Antibody Fv design against an archaeal ArnR1-like protein

The starting design is an antibody Fv modelled against an ArnR1-like winged helix-turn-helix domain-containing protein from Archaea, possibly a single domain of it. Both the complex structures and the binding effects read from their interfaces are computed, not measured.

Target sequence: MTRDRRSKLDLYADILEAIKEKSRKTHIVYKANLNFKRCEDYLQELKDNGLIKVKAHSPLQWDVTEKGKEFLEKYDQLRDLLPR

Starting design: VH: QVQLQESGPGLVKPSQTLSLSCTVSGGSVISLDHSWSWIRQYPGKGLEWIGYIMVFDLTFYNPSLKSRITISQHTSENQFSLKLNSVTVADTAVYYCARKEEFDDDPSPADIWGQGTMVTVSS VL: QSVLTQPPSASGSPGQSVTISCTGTSSDIDLLKYVSWYQHHPGKAPKLIISEVSNRQSGVPDRFSGSKSGNTASLTVSGLQAEDEAEYYCSSDDGSTHYVFGGGTKLTVL

Folding the sequences together gives this model.
Amino acid sequence: MTRDRRSKLDLYADILEAIKEKSRKTHIVYKANLNFKRCEDYLQELKDNGLIKVKAHSPLQWDVTEKGKEFLEKYDQLRDLLPR
Amino acid sequence: QVQLQESGPGLVKPSQTLSLSCTVSGGSVISLDHSWSWIRQYPGKGLEWIGYIMVFDLTFYNPSLKSRITISQHTSENQFSLKLNSVTVADTAVYYCARKEEFDDDPSPADIWGQGTMVTVSS
Amino acid sequence: QSVLTQPPSASGSPGQSVTISCTGTSSDIDLLKYVSWYQHHPGKAPKLIISEVSNRQSGVPDRFSGSKSGNTASLTVSGLQAEDEAEYYCSSDDGSTHYVFGGGTKLTVL
């Protein structure tokens, strides 16, 4: 099986948890173990799907939306049923 | 052996909504590691990516088509679907569904495709 | 227009080798890092044959190989057989979340 790599869904969950802790880009990259070049793409994808919203500019900061919190609940349920 | 099969009408009138389904067999449409794509091929021309969907209704659309596209999962039927609004003759193409592995750091190719279904937009 | 450029056609006789090119539009873009090749026989599902430039997929014969040099990825089909007659597409990520496809190459086995 290909379980040695994190799925994109796992990556999104890690990003959302990192944002809840501290919403600065360098913290998010570190805590979610992201490719730095791809970080902006991931954040844009989450924003486009309504999972995060911009909290502040200068510096850019994000909040997890209610839809994002719902995503995390559904993700946790699915991981309980389909563990890695 | 995961297999994909497109289904839907082969003929659609201009201004109507094109609706297609893709049935997944030999695996589940609910997958943490995969996304489910729609791709089309114009007559005598190359391929164009339309968009894809992951679990929990996460969607990713080609910006040029975004205003007209809806991609949905239908978990109980083990299917995903495409709706393309306000079609014209320019939307005539072979439509494919495809599966893609989704890992965090590397883009991955579509590893499984359906056979395609021809859709003609004509009066 | 495609970001990845392929010749529209290629041909060879049984037993020969043919190389199909896939050229990116800019050397500053890492498009070719993740080039994949698809084989498409008309009326059938496209089949992924090579990923990440040179990684042959399970069940694909050794006579299919992929490589990259500079801004060009190449698919080489050696020992041509009649069943290799098909359309071949390269693809890659354009540095965002979208697939980019080459225009396709029709390979004819003479």
């Amino acid at each position: 099986m290909t379980r040695d790599r994190r799925s994109k869904l796992d990556l999104y969950a890690d990003i959302l948890e990192a944002i809840k802790e501290k919403s600065r880009k360098t913290h998010i990259v570190y805590k979610a173990n992201l490719n730095f070049k791809r970080c902006e793409d991931y954040l844009q994808e989450l924003k486009d799907n309504g999972l995060i919203k911009v909290k502040a500019h200068s510096p850019l900061q994000w909040d997890v939306t209610e839809k994002g919190k719902e995503f995390l609940e559904k993700y946790d349920q699915l991981r309980d049923l389909l563990p890695r | 052996q995961v297999q994909l099969q497109e289904s839907g009408p082969g003929l659609v009138k201009p201004s109507q909504t094109l609706s297609l389904s893709c049935t997944v067999s030999g695996g589940s449409v609910i997958s943490l590691d995969h996304s489910w794509s729609w791709i089309r091929q114009y007559p005598g021309k190359g391929l164009e990516w339309i968009g894809y969907i992951m679990v929990f209704d996460l969607t990713f659309y080609n910006p040029s088509l975004k205003s007209r596209i809806t991609i949905s999962q239908h978990t109980s039927e083990n299917q995903f679907s495409l709706k393309l609004n306000s079609v014209t003759v320019a939307d005539t193409a072979v439509y494919y569904c495809a599966r893609k592995e989704e890992f965090d750091d590397d883009p991955s190719p579509a590893d499984i495709w359906g056979q395609g279904t021809m859709v003609t937009v004509s009066s | 227009q495609s970001v990845l450029t392929q010749p529209p056609s290629a041909s060879g006789s049984p037993g020969q080798s043919v190389t199909i090119s896939c050229t990116g539009t800019s050397s500053d873009i890492d498009l070719l890092k993740y080039v994949s090749w698809y084989q498409h026989h008309p009326g059938k599902a496209p089949k992924l044959i090579i990923s990440e430039v040179s990684n042959r997929q399970s069940g694909v014969p050794d006579r299919f190989s992929g490589s990259k040099s500079g801004n060009t990825a190449s698919l080489t089909v050696s020992g041509l057989q009649a069943e290799d007659e098909a359309e071949y597409y390269c693809s890659s990520d354009d540095g965002s979340t979208h697939y980019v496809f080459g225009g396709g190459t029709k390979l004819t086995v003479l």

Residues are numbered sequentially along each chain, not by an antibody scheme. The heavy chain makes most of the contact. Its CDR-H1 Leu32 rests on target Leu9, Leu78 and Arg79. In CDR-H2, Phe56 lies against target Leu9, Phe71, Lys74, Tyr75 and Leu78, and Leu58 against target Tyr12, Asn49, Leu51 and Phe71. The acidic CDR-H3 follows the target's basic N-terminal stretch, with heavy-chain Glu102 and Asp104 pairing backbone to backbone with target Lys8 and Arg6, respectively. Light-chain Thr97 touches target Glu45. Each variant is compared with its parent, the best design at that point.

1. Heavy-chain p.Ile30Leu/p.Leu32Thr/p.Asp57Ser ranks worse than the parent. In CDR-H1, Thr32 still meets target Leu9 and Leu78 but loses Arg79 and the backbone hydrogen bond to Ser7, while Leu30 gives up a faint contact with target Leu78. Ser57 only grazes target Asn49, as aspartate does. Heavy-chain Glu102 also loses its backbone pairing, though light-chain Asp30 gains a salt bridge to target Lys37. The smaller, more polar threonine may be the cost, but it is not tested alone.

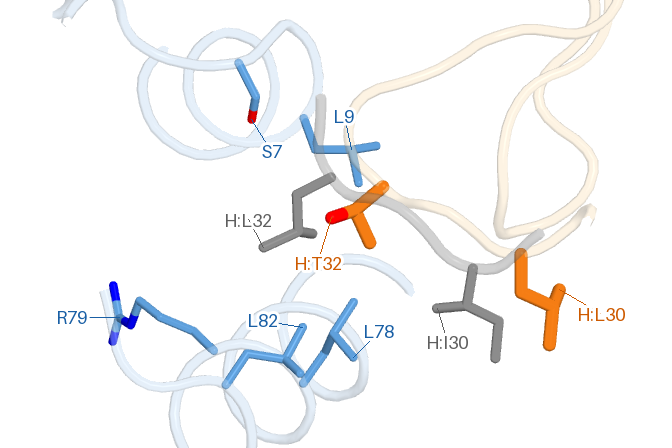
Heavy-chain p.Ile30Leu/p.Leu32Thr near target Leu9, Leu78 and Arg79, with old side chains gray, new ones orange and target residues blue. Here and below, any dashes link polar atoms that lie close in one sampled model; the text follows the consensus of the predictions, so the two can differ.

2. Heavy-chain p.Asp57Glu leaves predicted binding about the same, and the parent stays. Either acid barely reaches target Asn49, so this CDR-H2 position probably offers the extra methylene nothing to engage.

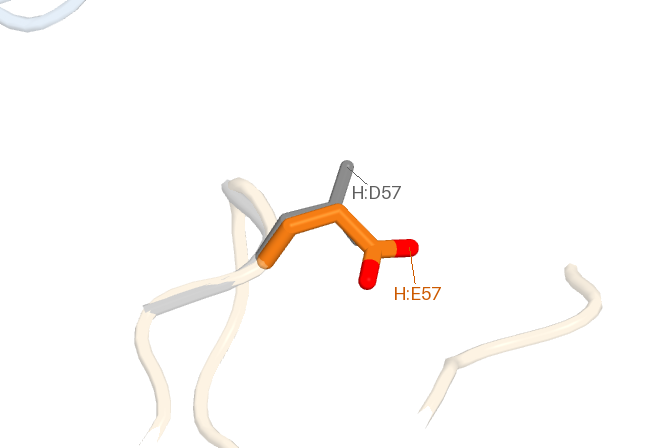
Heavy-chain p.Asp57Glu, with no target residue near enough to draw.

3. With heavy-chain p.Ile30Phe/p.Leu32Ile/p.Leu58Pro, the design is predicted to bind far more weakly. The Fv cannot be placed reliably, so its new contacts are unknown. Both replaced leucines sit on largely hydrophobic target surfaces in the parent. Proline removes a backbone NH and could distort CDR-H2, although the CDR-H1 substitutions may share the blame.

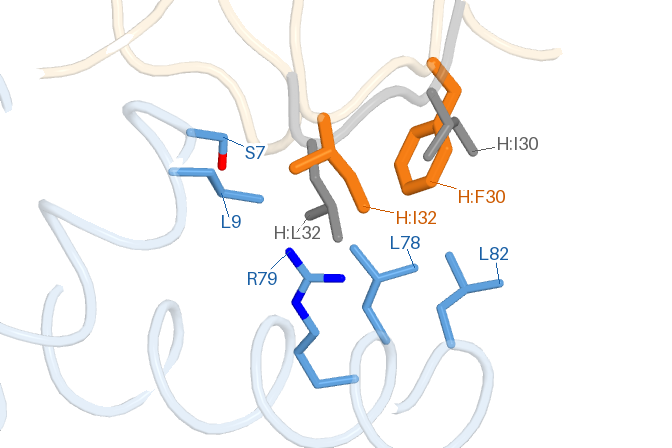
Heavy-chain p.Ile30Phe/p.Leu32Ile beside target Leu9, Leu78, Arg79 and Leu82.

4. Heavy-chain p.Ile30Ala/p.Phe56Thr with light-chain p.Asp93His underperforms in silico. Thr56 keeps target Leu9 and Phe71 but no longer reaches Lys74, Tyr75 or Leu78. Ala30 and His93 lose marginal contacts with target Leu78 and Arg38, respectively. New polar links, including a salt bridge from heavy-chain Asp57 to target Lys74, do not compensate. Loss of the broad phenyl ring is the likeliest cause, though the combination cannot establish it.

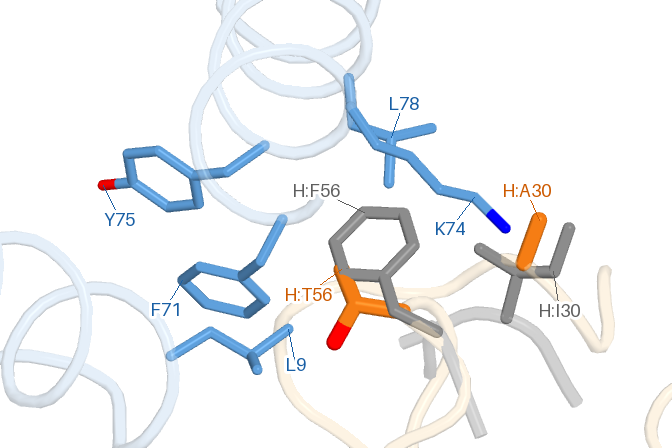
Heavy-chain p.Ile30Ala/p.Phe56Thr with target Leu9, Phe71, Lys74, Tyr75 and Leu78.

5. Heavy-chain p.Leu58Asn is predicted to impair binding severely, and no dependable model of the complex emerges. The parent's leucine fits among target Tyr12, Asn49, Leu51 and Phe71. Asparagine is similar in size, but its amide is costly to bury without hydrogen-bond partners. This single substitution suggests that the site needs a nonpolar side chain.

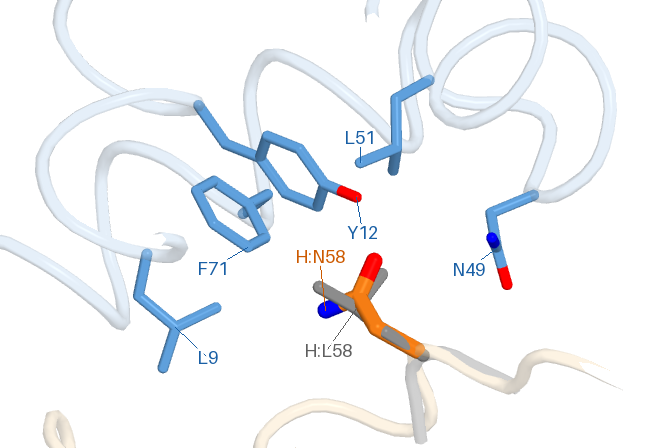
Heavy-chain p.Leu58Asn among target Tyr12, Asn49, Leu51 and Phe71.

6. Light-chain p.Gly95Ala ranks level with the parent and is not kept. Where the CDR-L3 glycine skims target Asp41, alanine rests on target Arg38. Salt bridges appear from heavy-chain Asp105 to target Arg38 and from light-chain Asp30 to target Lys37. These gains may be offset by lost packing of heavy-chain Asp104 against target Arg6 and light-chain Thr97 against target Glu45.

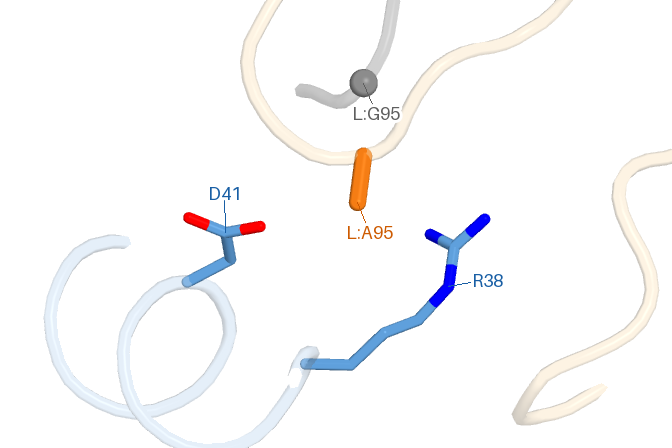
Light-chain p.Gly95Ala next to target Arg38 and Asp41.

7. Light-chain p.Asp93Tyr is predicted to bind more tightly and becomes the parent. The CDR-L3 aspartate only brushes target Arg38, and tyrosine brushes Asp41 and Glu45 as well. Heavy-chain Asp106 loses its salt bridge to target Arg5. The substitution stands alone and so earns the credit, but these faint contacts do not explain the gain. Removing a negative charge near the target's acids is one possibility.

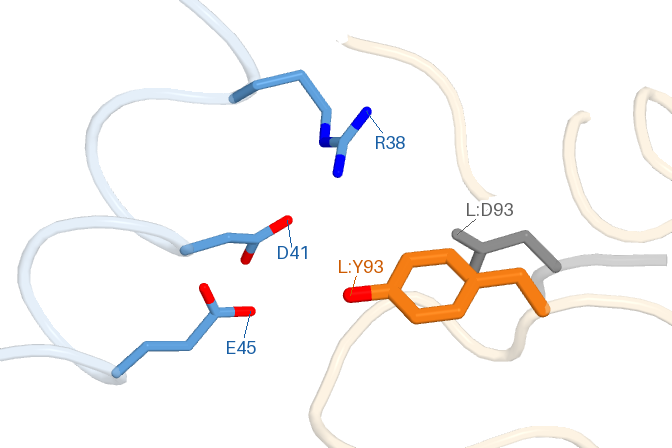
Light-chain p.Asp93Tyr with target Arg38, Asp41 and Glu45.

8. Heavy-chain p.Phe103Tyr makes no clear difference to predicted binding, so the parent stands. In CDR-H3, phenylalanine lies against target Arg3 and Arg5, whereas tyrosine keeps only Arg3. Heavy-chain Asp106 regains its salt bridge to target Arg5. The added hydroxyl appears tolerated but finds no evident partner.

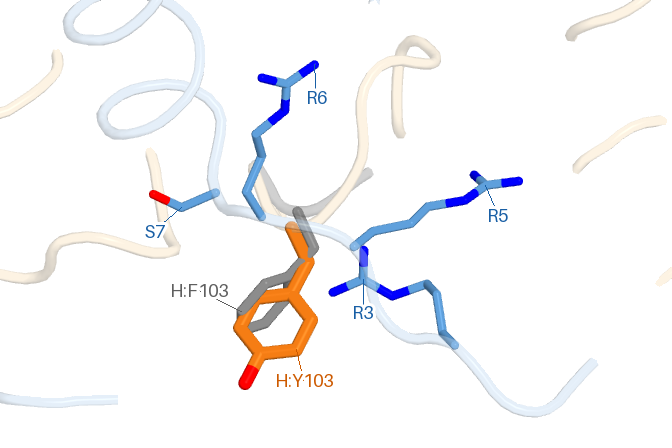
Heavy-chain p.Phe103Tyr alongside target Arg3, Arg5, Arg6 and Ser7.

9. Heavy-chain p.Leu32Arg/p.Val55Phe/p.Asp57Arg is predicted to destabilize the complex greatly. Arg32 retains target Leu9 and Leu78 and trades packing against Leu82 for a hydrogen bond to its backbone. Phe55 extends from target Leu9 to Leu78, which heavy-chain Phe56 ceases to touch, and Arg57 remains peripheral. These modest changes hardly account for so large a drop. Crowding, or added positive charge near target Lys74 and Arg79, may contribute.

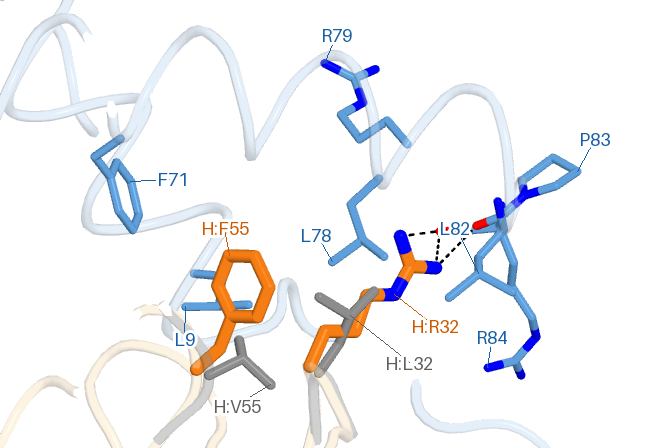
Heavy-chain p.Leu32Arg/p.Val55Phe near target Leu9, Phe71, Leu78 and Leu82.

10. The variant with heavy-chain p.Leu32Ile/p.Leu58Tyr and light-chain p.Ser96Ala ranks far worse. Its position on the target is too uncertain for contacts to be read. Light-chain Ser96 has no consistent contact in the parent, so suspicion falls on the heavy chain. Tyr58 may be too bulky beside target Tyr12 and Phe71, or the β-branched Ile32 may fit poorly against target Leu9, Leu78 and Leu82.

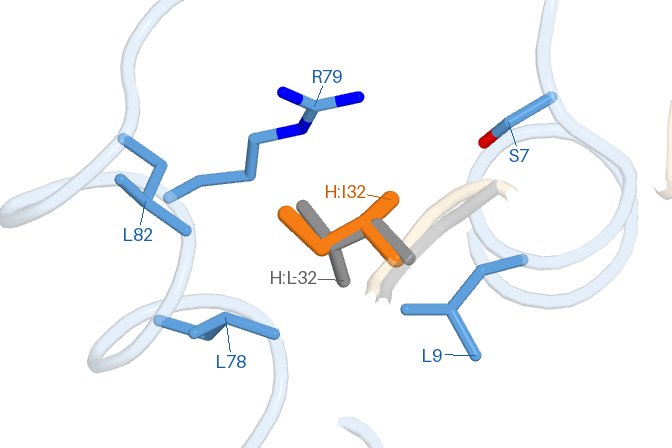
Heavy-chain p.Leu32Ile with target Leu9, Leu78, Arg79 and Leu82.

11. Heavy-chain p.Phe56Asn is predicted to bind much more weakly. Asparagine still touches target Phe71 and Lys74 and adds a hydrogen bond to the Phe71 backbone, but it loses Tyr75 and Leu78. Neighbouring contacts shift, with heavy-chain Leu32 leaving target Leu78 and heavy-chain Val55 taking it up. A hydrogen bond apparently cannot replace a nonpolar ring spread across this helix face.

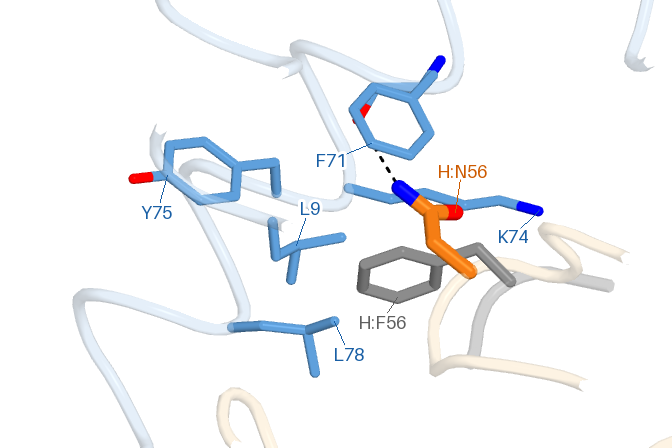
Heavy-chain p.Phe56Asn beside target Phe71, Lys74, Tyr75 and Leu78.

12. Heavy-chain p.Asp33Glu/p.Phe56Tyr with light-chain p.Gly95Tyr underperforms in silico by a wide margin. Tyr56 keeps target Phe71 and Lys74 and gains Leu9, but lets go of Tyr75 and Leu78. In CDR-H1, Glu33 loses slight contacts with target Arg3 and Ser7, while light-chain Tyr95 settles against target Asp41. The hydroxyl at heavy-chain position 56 may displace the ring, though the other substitutions could matter as much.

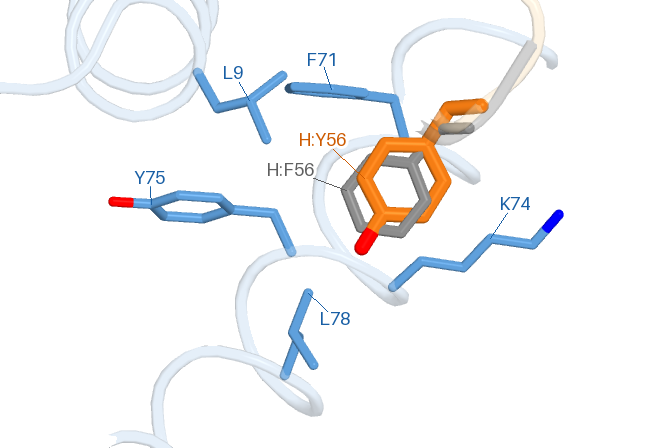
Heavy-chain p.Phe56Tyr with target Leu9, Phe71, Lys74, Tyr75 and Leu78.

13. Combining heavy-chain p.Phe56Tyr/p.Pro107Ala with light-chain p.Gly95Lys is predicted to impair binding. This time Tyr56 preserves the ring's contacts and hydrogen-bonds to the backbone of target Lys74. In CDR-H3, Ala107 loses proline's packing against target Arg38 and only grazes Arg5, while light-chain Lys95 lies on target Asp41. Heavy-chain Asp106 gains salt bridges to target Lys8 and Arg38, and heavy-chain Leu32 loses target Leu82. Lost packing may outweigh the polar gains, but no single cause is isolated.

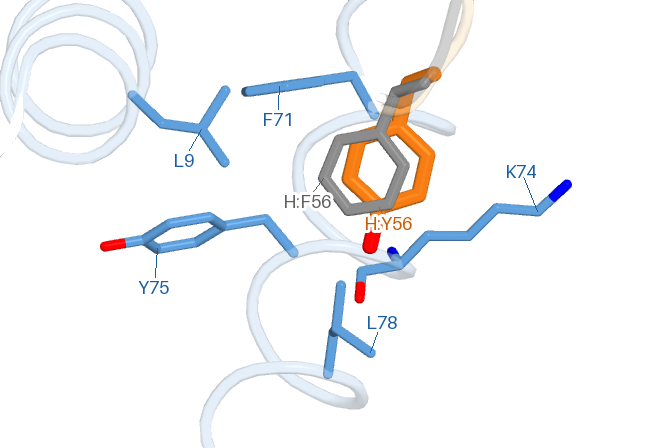
Heavy-chain p.Phe56Tyr near target Phe71, Lys74, Tyr75 and Leu78.

14. Heavy-chain p.Phe103Tyr/p.Asp104Glu/p.Pro107Tyr is predicted to stabilize the complex, and all three substitutions carry forward. Glu104 keeps the backbone pairing with target Arg6 and adds what Asp104 lacks in this parent: a salt bridge to that arginine and packing against it and target Leu11. Tyr107 maintains contact with target Arg38, and the ring at position 103 moves from target Arg3 and Arg5 to Ser7. Since p.Phe103Tyr alone is neutral, glutamate's longer reach is a plausible reason, but it cannot be separated from Tyr107 or a joint effect.

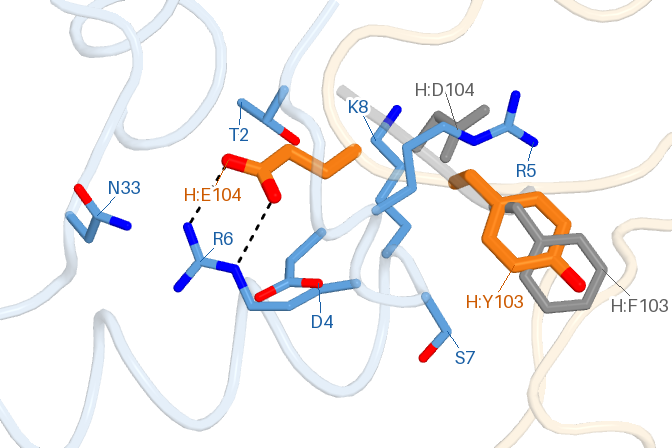
Heavy-chain p.Phe103Tyr/p.Asp104Glu alongside target Arg5, Arg6, Ser7 and Lys8.

15. Heavy-chain p.Leu58Ile/p.Glu102Gln with light-chain p.Thr97Ser ranks about the same as the parent and is set aside. Ile58 meets the same target residues as leucine. Gln102 keeps the backbone pairing with target Lys8 and exchanges a salt bridge for packing, while heavy-chain Asp106 forms a salt bridge to that lysine. Light-chain Ser97 gains a hydrogen bond to target Arg38, where the parent's threonine has no stable contact. Together these conservative changes appear tolerated.

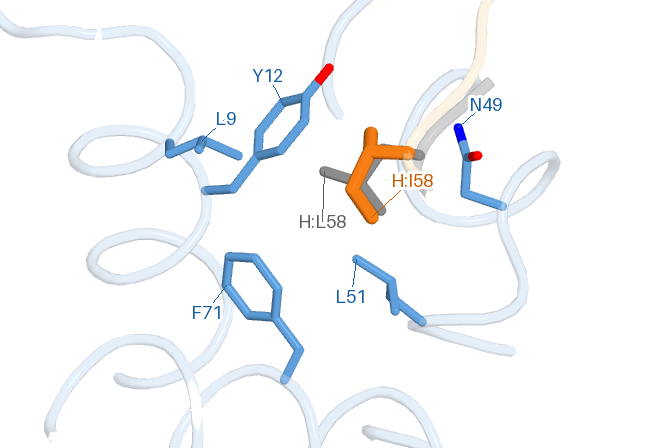
Heavy-chain p.Leu58Ile among target Tyr12, Asn49, Leu51 and Phe71.

16. Heavy-chain p.Val55Leu/p.Leu58Ile/p.Glu102Gln outperforms the parent in silico and replaces it. Ile58 and Gln102 behave as in variant 15, and Leu55, like valine, rests on target Leu9. Heavy-chain Leu32 gains target Tyr75, while heavy-chain Phe60 loses target Tyr12. The comparison with variant 15 points to Leu55, perhaps through fuller hydrophobic packing. However, the two also differ at light-chain position 97, so the credit is uncertain.

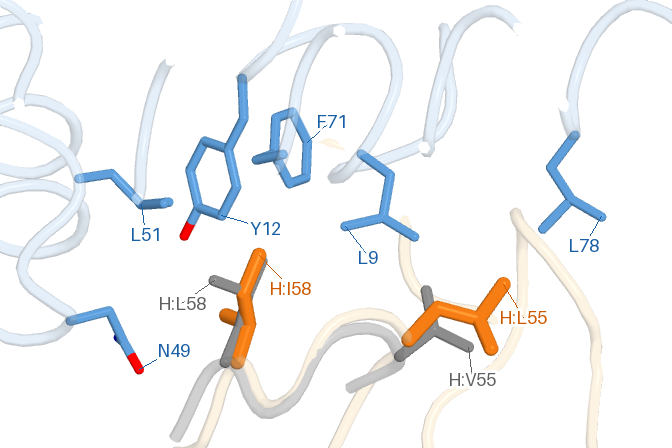
Heavy-chain p.Val55Leu/p.Leu58Ile with target Leu9, Tyr12, Leu51, Phe71 and Leu78.

17. With heavy-chain p.Phe60Met, predicted binding is essentially unchanged, and the parent is retained. Methionine lies against target Glu45 just as phenylalanine does. Elsewhere, heavy-chain Lys66 gains a salt bridge to target Asp48, while some packing against target Arg3, Arg5 and Leu78 lapses. This CDR-H2 position does not seem to require an aromatic ring.

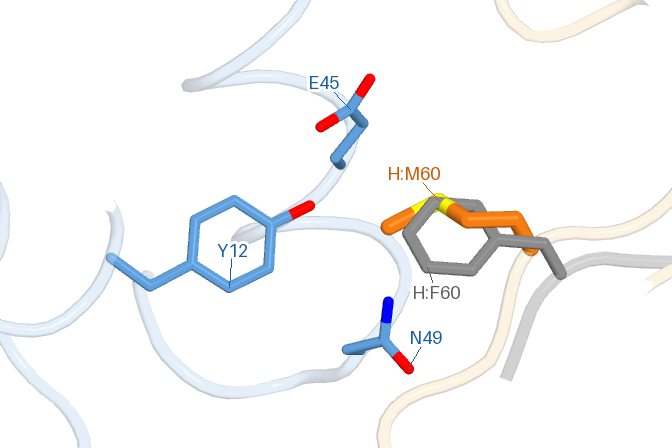
Heavy-chain p.Phe60Met next to target Tyr12, Glu45 and Asn49.

The best design overall is variant 16, which ranks far better than the start and has a confidently predicted interface. It carries heavy-chain p.Val55Leu/p.Leu58Ile/p.Glu102Gln/p.Phe103Tyr/p.Asp104Glu/p.Pro107Tyr and light-chain p.Asp93Tyr.

Final design: VH: QVQLQESGPGLVKPSQTLSLSCTVSGGSVISLDHSWSWIRQYPGKGLEWIGYIMLFDITFYNPSLKSRITISQHTSENQFSLKLNSVTVADTAVYYCARKEQYEDDYSPADIWGQGTMVTVSS VL: QSVLTQPPSASGSPGQSVTISCTGTSSDIDLLKYVSWYQHHPGKAPKLIISEVSNRQSGVPDRFSGSKSGNTASLTVSGLQAEDEAEYYCSSYDGSTHYVFGGGTKLTVL

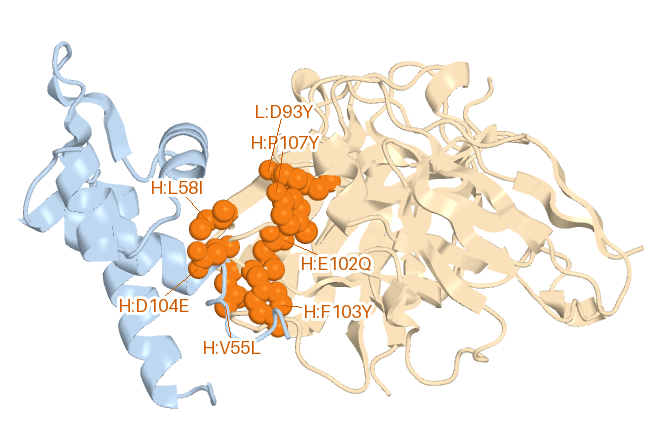
The whole final complex, with the target pale blue, the binder pale orange and side chains that differ from the start as orange spheres.

The predictions favor a binder that covers the hydrophobic surface around target Leu9, Tyr12, Leu51, Phe71, Tyr75 and Leu78 with well-fitting nonpolar side chains. The firmest evidence is for phenylalanine at heavy-chain position 56 and leucine or isoleucine at 58, where a lone asparagine at either site sharply weakens predicted binding. Heavy-chain Leu32, Met54 and Leu55 complete the patch. Every variant replacing Leu32 ranks worse, though each carries other substitutions too.

Along the target's basic N-terminal stretch, the models favor an acidic CDR-H3 that keeps its backbone pairing with target Arg6 and Lys8. In the best design, heavy-chain Glu101, Glu104, Asp105 and Asp106 supply salt bridges, while position 102 can be neutral. At light-chain position 93, near target Asp41 and Glu45, tyrosine is preferred to aspartate. Heavy-chain positions 57, 60 and 103 accept conservative changes with little predicted effect.

The main thing to avoid is a small polar residue in the hydrophobic patch, even one that adds a hydrogen bond. On the weaker evidence of combined substitutions, the predictions also disfavor tyrosine at heavy-chain position 56, proline or tyrosine at 58, and added arginines around that patch.